The target is DNA polymerase III subunit epsilon, the proofreading subunit of the bacterial replicase; the chain used may be only one domain of it. The binder is a nanobody, a single antibody domain that usually makes contact through three loops, CDR1 to CDR3. Structures and outcomes alike are computed by a prediction model, not measured in an assay. Residues are numbered sequentially along each chain, not by an antibody scheme.

Target sequence: MDPELLSLLVTRTMPFGKYQGRLIADLPGPYLAWFARKGFPPGELGRLLALMLELDHNGLSSLLTPLRQSAGKPSDKSQGKPAGKSAGKSVGKP

Starting design: DVQLVESGGGLVQPGGSLRLSCAASESISSRGLIAWYRQGPGEQRELVAVILSGGYILYADSVKGRFTISRDNAKNMVYLLMSNLRPEDTAVYYCNRGKNAPWGQGTQVTVSS

Computed backbone of the complex, before any changes:
């Protein structure tokens, strides 16, 4: 297994879209679910989003707390403020 | 649906070890998560350890470093190796595929001197 992928949930940020700059682990559940319906981005980002959705969908997000403390990243929950550009494309939204 | 049967519980002294088993009626490695939960006397059921659908493993803080979850796909088994057991680990232990799946009878673990 790749235990380092879990730590990336609390160290990597969303590179685009409504929540650009927010930790992957802090992305809202509905936003993650949108990717499941439209398709996850390819590569590492898609794997992180899918993993985070699985945690969120099963109510397991609190299990990331020790990893957040090890990484020094505070939780920034659910404010929903867009950080950047609109991701207006409906098809292939990475 | 997949049937899950817990076994391996028992009476053990503090500091001891025990391995719980979760036997599935069909393959569990290709479908969703599998987790161990426990419920102590008068307590709500709490998550102990999980193997996510991608094979990633997470533990509750209270058991990290002492418990190990593992899977044997050839045998359709999931295990929970419990080490350095404490009286507060006393509980009925359940394996389950997620919050909405049916619960089994569980297996009792009692840690007592």
């Amino acid at each position: 297994m790749d235990p380092e992928l879990l730590s990336l949930l609390v160290t990597r940020t969303m590179p685009f879209g409504k929540y650009q700059g927010r930790l992957i682990a802090d992305l809202p559940g509905p936003y993650l679910a949108w990717f499941a319906r439209k398709g996850f981005p390819p590569g590492e980002l898609g794997r992180l989003l899918a993993l985070m959705l699985e945690l969120d969908h099963n109510g397991l997000s609190s299990l990331l707390t020790p990893l957040r403390q090890s990484a020094g990243k505070p939780s920034d929950k659910s404010q929903g403020k867009p950080a950047g550009k609109s991701a207006g494309k409906s098809v292939g939204k990475p | 649906d997949v049937q899950l049967v817990e076994s391996g519980g028992g009476l053990v002294q503090p500091g001891g070890s025990l391995r719980l088993s979760c036997a599935a009626s069909e393959s569990i490695s290709s479908r969703g998560l599998i987790a161990w939960y426990r419920q102590g006397p008068g307590e709500q059921r709490e998550l102990v350890a999980v193997i996510l659908s991608g094979g990633y493993i997470l533990y509750a803080d209270s058991v990290k470093g002492r418990f190990t979850i593992s899977r044997d796909n050839a045998k359709n088994m999931v295990y929970l190796l419990m080490s350095n057991l404490r009286p507060e680990d006393t509980a009925v232990y359940y394996c389950n595929r997620g919050k909405n799946a049916p619960w089994g009878q569980g297996t009792q673990v009692t840690v007592s001197s």

The starting design leans on CDR2. Its Tyr56 packs against Asp2, Leu5, Leu6 and Leu51 of the target, and its Leu58 against target Leu6 and Leu63. Binder Leu52 lies on target Glu54 and Leu55, and Val50 on Leu60. Binder Ser53 hydrogen-bonds to target Glu54 through both backbone and side chain. Outside CDR2, Leu33 in CDR1 packs on target Asn58, and framework Leu47 on Leu60 and Leu63. The surface being covered is thus mostly leucine-rich helix, with polar residues such as Glu54 and Asn58 among the leucines. Each design below is compared with the reference, the best design so far.

### Design 1: positions 33, 53, 56 and 58

This design carries four mutations: isoleucine in place of Leu33, valine in place of Ser53, phenylalanine in place of Tyr56 and tryptophan in place of Leu58. Together these residues touch target Asn58, Glu54 and the patch formed by Asp2, Leu5, Leu6, Leu51 and Leu63.

The design is predicted to bind worse, so the starting design remains the reference. The model does not place the new side chains reliably, and their contacts cannot be read. One likely factor is that valine cannot replace serine's side-chain hydrogen bond to Glu54, but the four mutations cannot be separated.

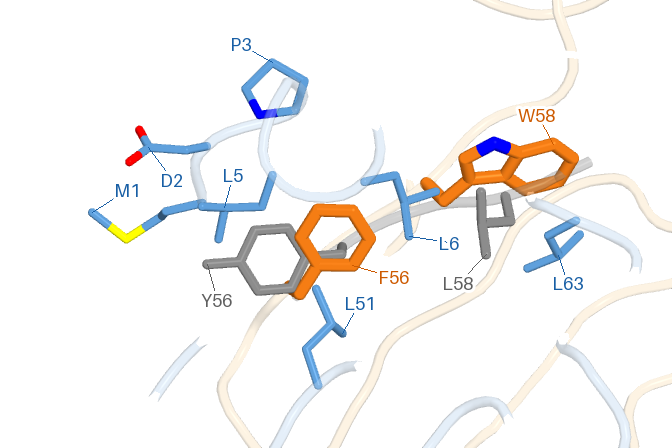
Phenylalanine in place of Tyr56 and tryptophan in place of Leu58, near target Leu5, Leu6, Leu51 and Leu63, with the old side chains gray, the new ones orange and the target's residues blue. Dashes in these pictures mark polar contacts in a single prediction; the discussion ignores those that don't recur across predictions.

### Design 2: position 53

Here the only mutation is lysine in place of Ser53, the CDR2 residue that hydrogen-bonds to target Glu54 through backbone and side chain.

Predicted binding is reduced, and the reference is kept. No dependable position emerges for the lysine. Its positive charge should suit the negative Glu54, so charge alone does not account for the result, and the contacts offer no other explanation.

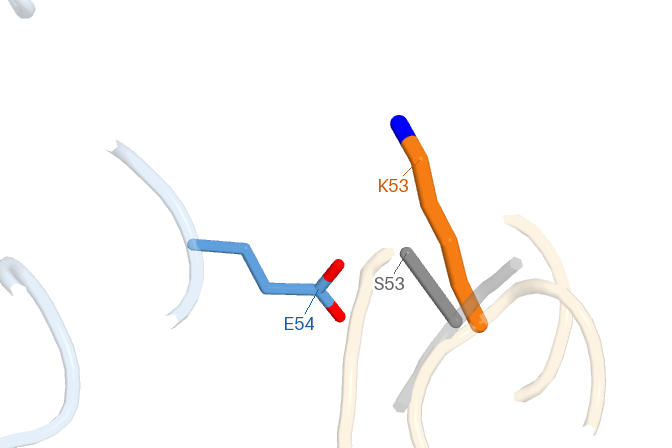
Lysine in place of Ser53, beside target Glu54.

### Design 3: positions 53 and 99

Phenylalanine in place of Ser53 is combined with proline in place of Lys99. The serine holds target Glu54 as before; Lys99, in CDR3, only grazes target Asn58 and Gly59.

The pair makes a poorer predicted binder, and the reference does not change. Neither new residue has a trustworthy placement. Phenylalanine has no polar group to offer Glu54, which may contribute, though the share due to proline is unknown.

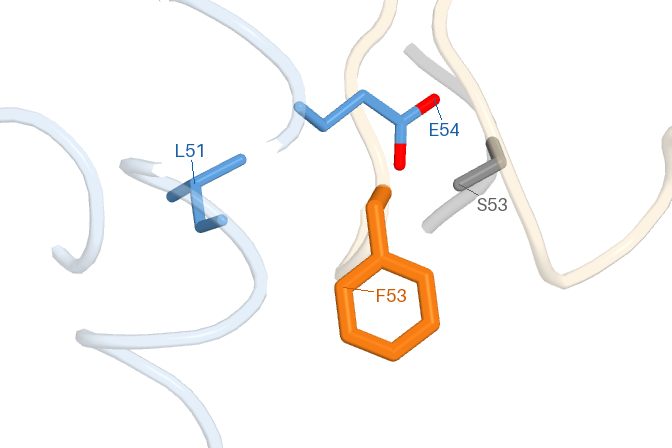
Phenylalanine in place of Ser53, near target Leu51 and Glu54.

### Design 4: positions 31 and 32

Both mutations fall in CDR1: methionine in place of Arg31 and serine in place of Gly32. Arg31 has no steady contact with the target, and Gly32 makes only slight contact with target Glu54.

This design is predicted to be harmful, and the reference stands. The new contacts are too uncertain to interpret, and the old ones were too few to explain the loss.

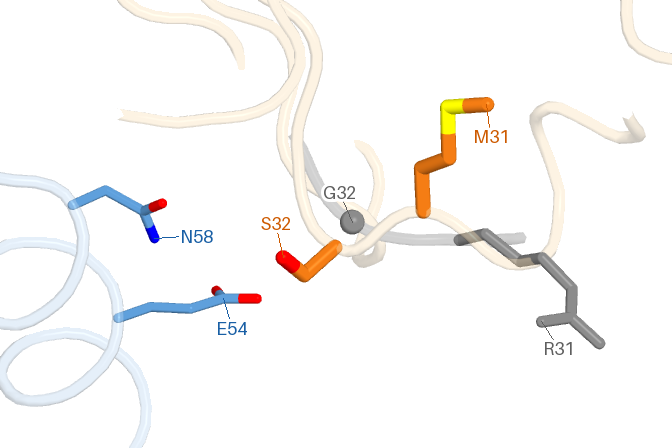
Methionine in place of Arg31 and serine in place of Gly32, near target Glu54 and Asn58.

### Design 5: positions 52 and 57

Phenylalanine replaces Leu52, which packs on target Glu54 and Leu55, and glutamate replaces Ile57, which lightly touches target Leu6.

Predicted binding is essentially unchanged, so the reference stays in place. Phe52 keeps both of the leucine's contacts and adds target Leu51, while Glu57 brushes target Asp2. The binder also shifts: Leu33 gains Leu60, but Leu47 loses Leu60 and Tyr56 loses Leu51. Gains and losses may roughly cancel.

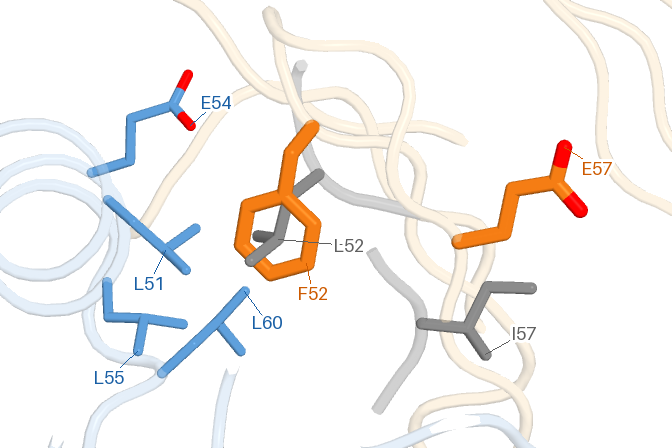
Phenylalanine in place of Leu52 and glutamate in place of Ile57, near target Leu51, Glu54, Leu55 and Leu60.

### Design 6: positions 32, 53, 54 and 56

Four mutations come together: serine in place of Gly32, lysine in place of Ser53, phenylalanine in place of Gly54 and valine in place of Tyr56. Gly32 and Gly54 make only marginal contacts, Gly54 with target Met1 and Glu54. Ser53 hydrogen-bonds to Glu54, and Tyr56 covers Asp2, Leu5, Leu6 and Leu51.

The combination is predicted to be helpful and becomes the new reference. Phe54 now packs on target Arg47 and Ala50. Lys53 packs on Ala50 and Glu54 and keeps its backbone hydrogen bond to Glu54, and the backbone of Leu33 gains one too. Val56 retains only Leu6, while Leu47 and Val50 both lose Leu60. The new hydrophobic contact from Phe54 probably helps, but no single mutation can be credited.

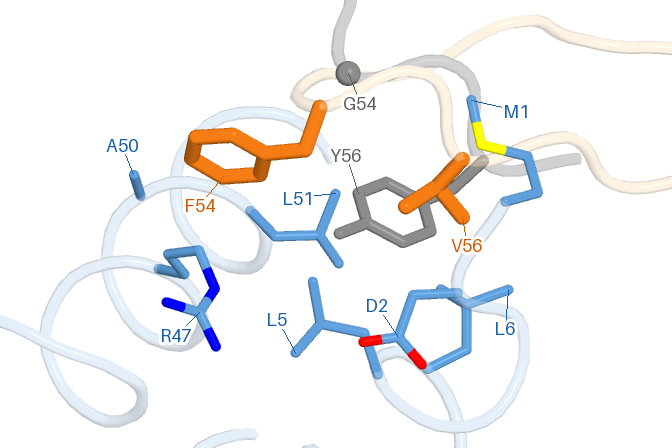
Phenylalanine in place of Gly54 and valine in place of Tyr56, near target Leu5, Leu6, Arg47 and Ala50.

### Design 7: positions 97 and 99

In CDR3, threonine replaces Arg97 and serine replaces Lys99. In the new reference Lys99 packs on target Asn58, which Arg97 just reaches.

The design is predicted to bind far worse, and the reference is retained. The model finds no convincing placement for either residue. Both replacements are shorter and uncharged, so they probably cover Asn58 less well; which one matters more is unresolved.

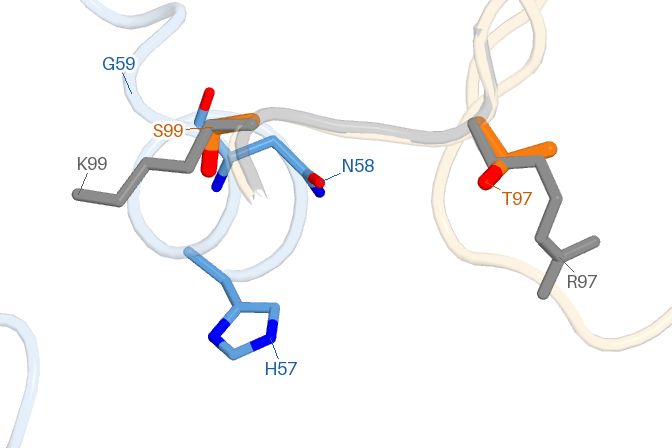
Threonine in place of Arg97 and serine in place of Lys99, laid onto the earlier design's pose near target His57, Asn58 and Gly59.

### Design 8: position 58

The single mutation is threonine in place of Leu58, which packs on target Leu6 and Leu63 at the end of CDR2.

This is a better predicted binder, and it takes over as the reference. Thr58 touches the same two leucines, so the contacts do not show where the gain comes from. A smaller side chain may simply fit better here.

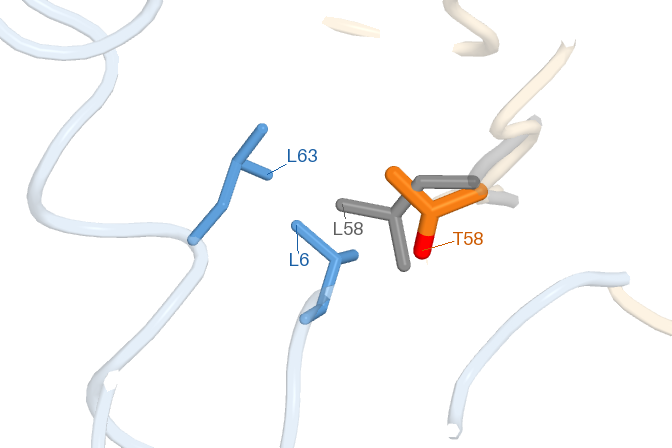
Threonine in place of Leu58, near target Leu6 and Leu63.

### Design 9: position 54

Serine takes the place of Phe54, which in the current reference packs on target Leu5, Arg47 and Ala50.

Predicted binding falls sharply, and the reference holds. Serine's contacts cannot be assigned with confidence. Being small and polar, it probably cannot replace the hydrophobic cover that phenylalanine gives Leu5 and Ala50.

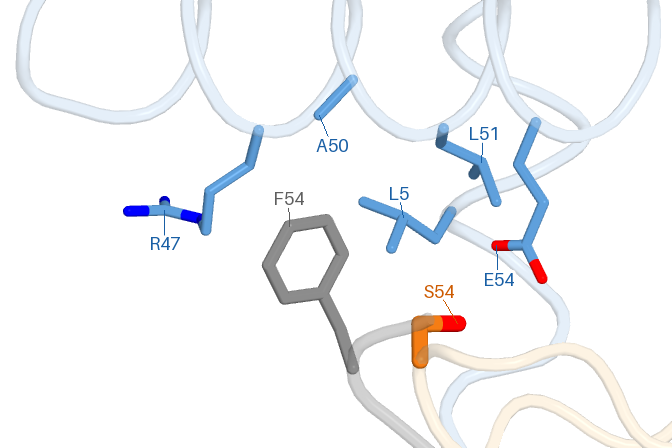
Serine in place of Phe54, near target Leu5, Arg47 and Ala50.

### Design 10: positions 53 and 54

Serine in place of Lys53 and glycine in place of Phe54 restore the starting residues at both positions. Lys53 packs on target Ala50 and Glu54 and has a backbone hydrogen bond to Glu54; Phe54 covers Leu5, Arg47 and Ala50.

The pair is predicted to be strongly harmful, leaving the reference as it was. The interface is no longer modelled confidently. Glycine has no side chain to cover the patch, a likely cause, though serine's share remains open.

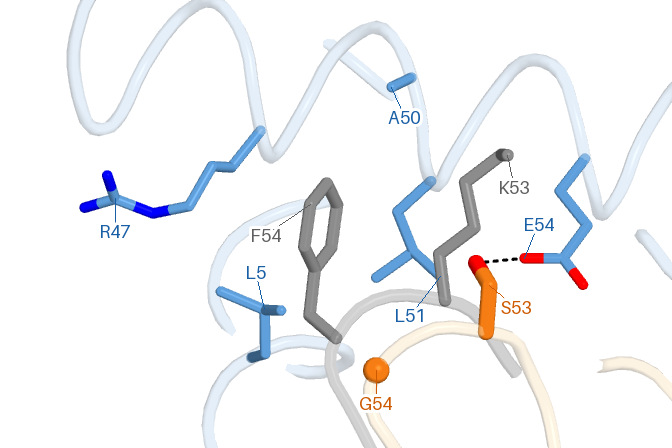
Serine in place of Lys53 and glycine in place of Phe54, near target Leu5, Arg47, Ala50 and Glu54.

### Design 11: position 54

Tyrosine now replaces Phe54, again at the contact with target Leu5, Arg47 and Ala50.

The mutation is predicted to be harmless, with no real gain or loss, and the reference is not replaced. Tyr54 still packs on Leu5 and Arg47, though Ala50 drops out. Keeping an aromatic ring is probably what preserves the interface.

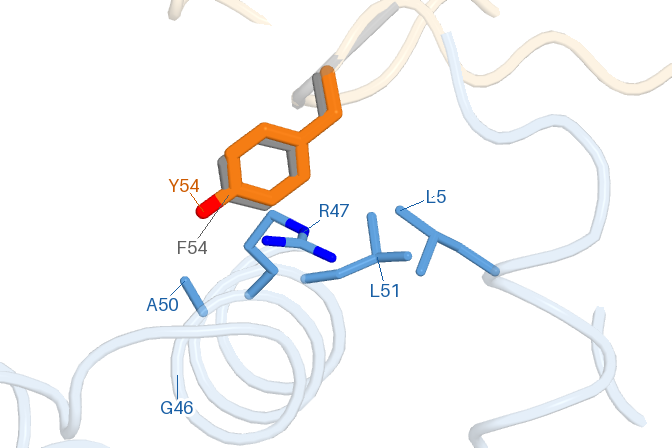
Tyrosine in place of Phe54, near target Leu5, Arg47 and Ala50.

### Design 12: position 53

Phenylalanine replaces Lys53, which packs on target Ala50 and Glu54 and hydrogen-bonds to Glu54 through its backbone.

The result is a much poorer predicted binder, and the reference remains. Phe53 keeps all of those contacts, but the backbone hydrogen bond from binder Lys99 to target Asn58 disappears. Losing a positive charge beside the negative Glu54 is a plausible reason.

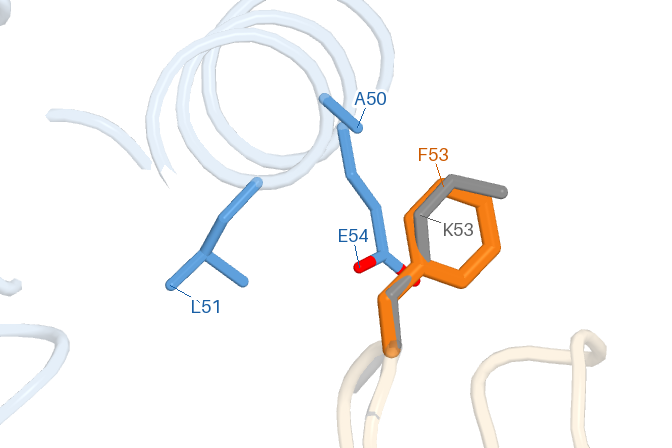
Phenylalanine in place of Lys53, near target Ala50 and Glu54.

### Design 13: positions 53 and 97

Tryptophan in place of Lys53 is paired with leucine in place of Arg97. The lysine has the contacts just described; Arg97 has no steady contact with the target.

Predicted binding is greatly reduced, and the reference carries on. Trp53 packs on target Ala50 and Glu54, keeps the backbone hydrogen bond and even adds one from its side chain to Glu54. Leu97 touches nothing steadily. The lost positive charge may again outweigh the contacts kept, but the two mutations are not separated.

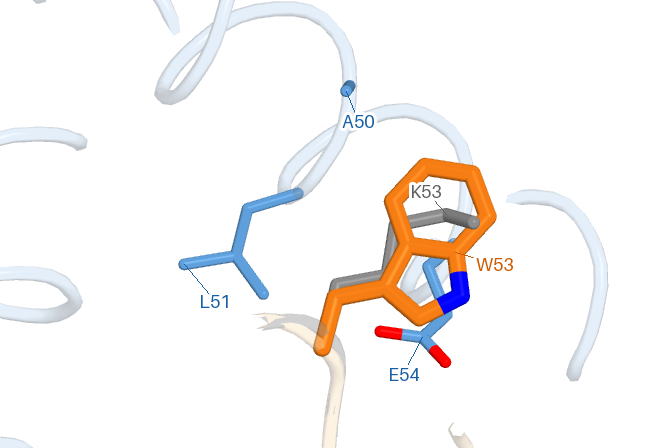
Tryptophan in place of Lys53, near target Ala50, Leu51 and Glu54.

### Design 14: positions 53, 54, 56 and 57

Four CDR2 mutations are made at once: serine in place of Lys53, leucine in place of Phe54, tyrosine in place of Val56 and threonine in place of Ile57. Lys53 and Phe54 hold their usual contacts, Val56 packs on target Leu5 and Leu6, and Ile57 skims Met1 and Asp2.

The design is predicted to bind far worse, and the reference is unchanged. No contact of the new residues can be trusted. Leucine is hydrophobic but lacks the aromatic ring, one possible factor among four.

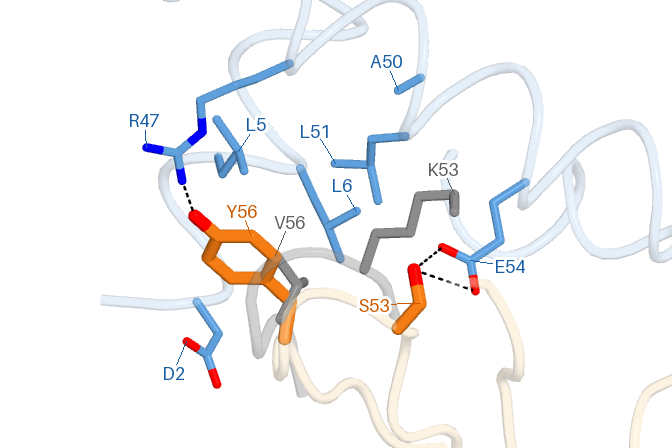
Serine in place of Lys53 and tyrosine in place of Val56, near target Leu5, Leu6, Ala50 and Glu54.

### Design 15: positions 56 and 57

Two of those mutations are now made without the others: tyrosine in place of Val56, which packs on target Leu5 and Leu6, and threonine in place of Ile57, which barely meets Met1 and Asp2.

This pair alone is predicted to be severely harmful, and the reference survives. The model again gives no reliable placement. Tyrosine is much larger than valine and may no longer fit beside the changed CDR2, although threonine's part is untested.

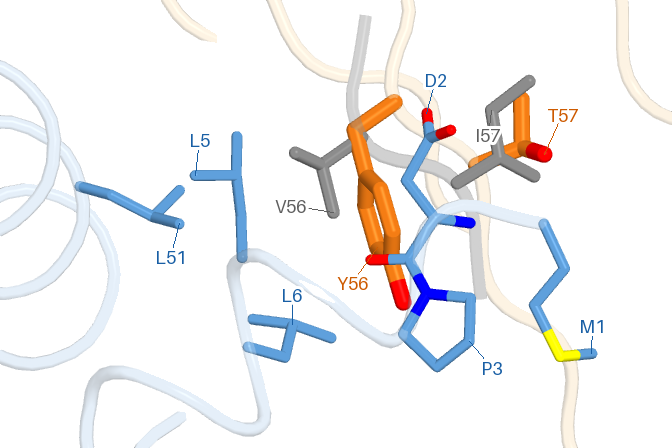
Tyrosine in place of Val56 and threonine in place of Ile57, laid onto the earlier design's pose near target Asp2, Leu5 and Leu6.

### Design 16: positions 58 and 100

Valine replaces Thr58, which packs on target Leu6 and Leu63, and aspartate replaces Asn100, a CDR3 residue with no steady contact.

The pair is predicted to improve binding and becomes the reference. Val58 keeps Leu63 but loses Leu6, while Asp100 gains a hydrogen bond to target His57. That new polar contact is a likely contributor, but valine's effect is not isolated.

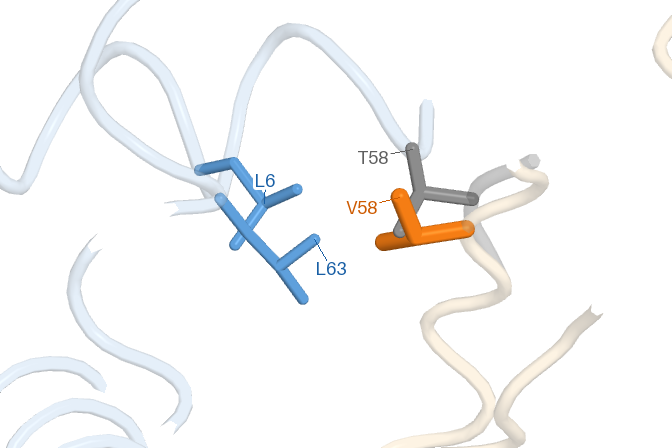
Valine in place of Thr58, near target Leu6 and Leu63.

### The best design

The last reference is the best overall, predicted to bind far better than the starting design. It differs from it by Ser32, Lys53, Phe54, Val56, Val58 and Asp100, and its modelled interface is held with moderate confidence.

Final design: DVQLVESGGGLVQPGGSLRLSCAASESISSRSLIAWYRQGPGEQRELVAVILKFGVIVYADSVKGRFTISRDNAKNMVYLLMSNLRPEDTAVYYCNRGKDAPWGQGTQVTVSS

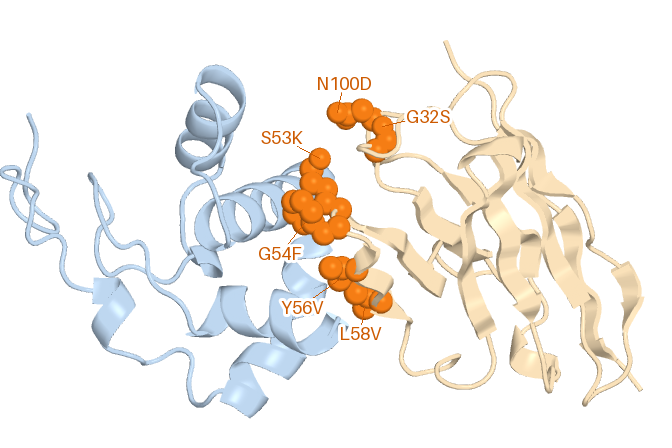
The whole final complex, with the target pale blue, the binder pale orange and the side chains that differ from the start shown as orange spheres.

### What this target wants from a binder

The predictions favor a CDR2 that covers the leucine-rich helices and meets Glu54. The clearest position is 54, which wants an aromatic ring over Leu5 and Arg47: phenylalanine and tyrosine do equally well, while serine alone is very costly.

Position 53 favors lysine beside Glu54, but only in the right setting. Lysine alone does not help the starting design; once Phe54 and its companions are present, phenylalanine in its place is strongly harmful.

Position 56 appears to want a compact hydrophobic residue such as valine against Leu5 and Leu6, and returning to tyrosine looks risky, though it was tried only alongside a change at 57. At 58, threonine is favored over leucine, and valine does well together with Asp100. Bulky tryptophan there appeared only in a poor combination.

Leu52 can become phenylalanine, at least alongside glutamate at 57, without predicted loss. Leu33 and Leu47 also contact the target and are sensible to keep, though neither has been tested alone.

In CDR3, Lys99 is best kept near Asn58, since both designs that replace it do worse, each with another mutation. Aspartate at 100 is promising for its bond to His57. Above all, avoid removing the ring at 54 or the positive charge at 53 from the final arrangement.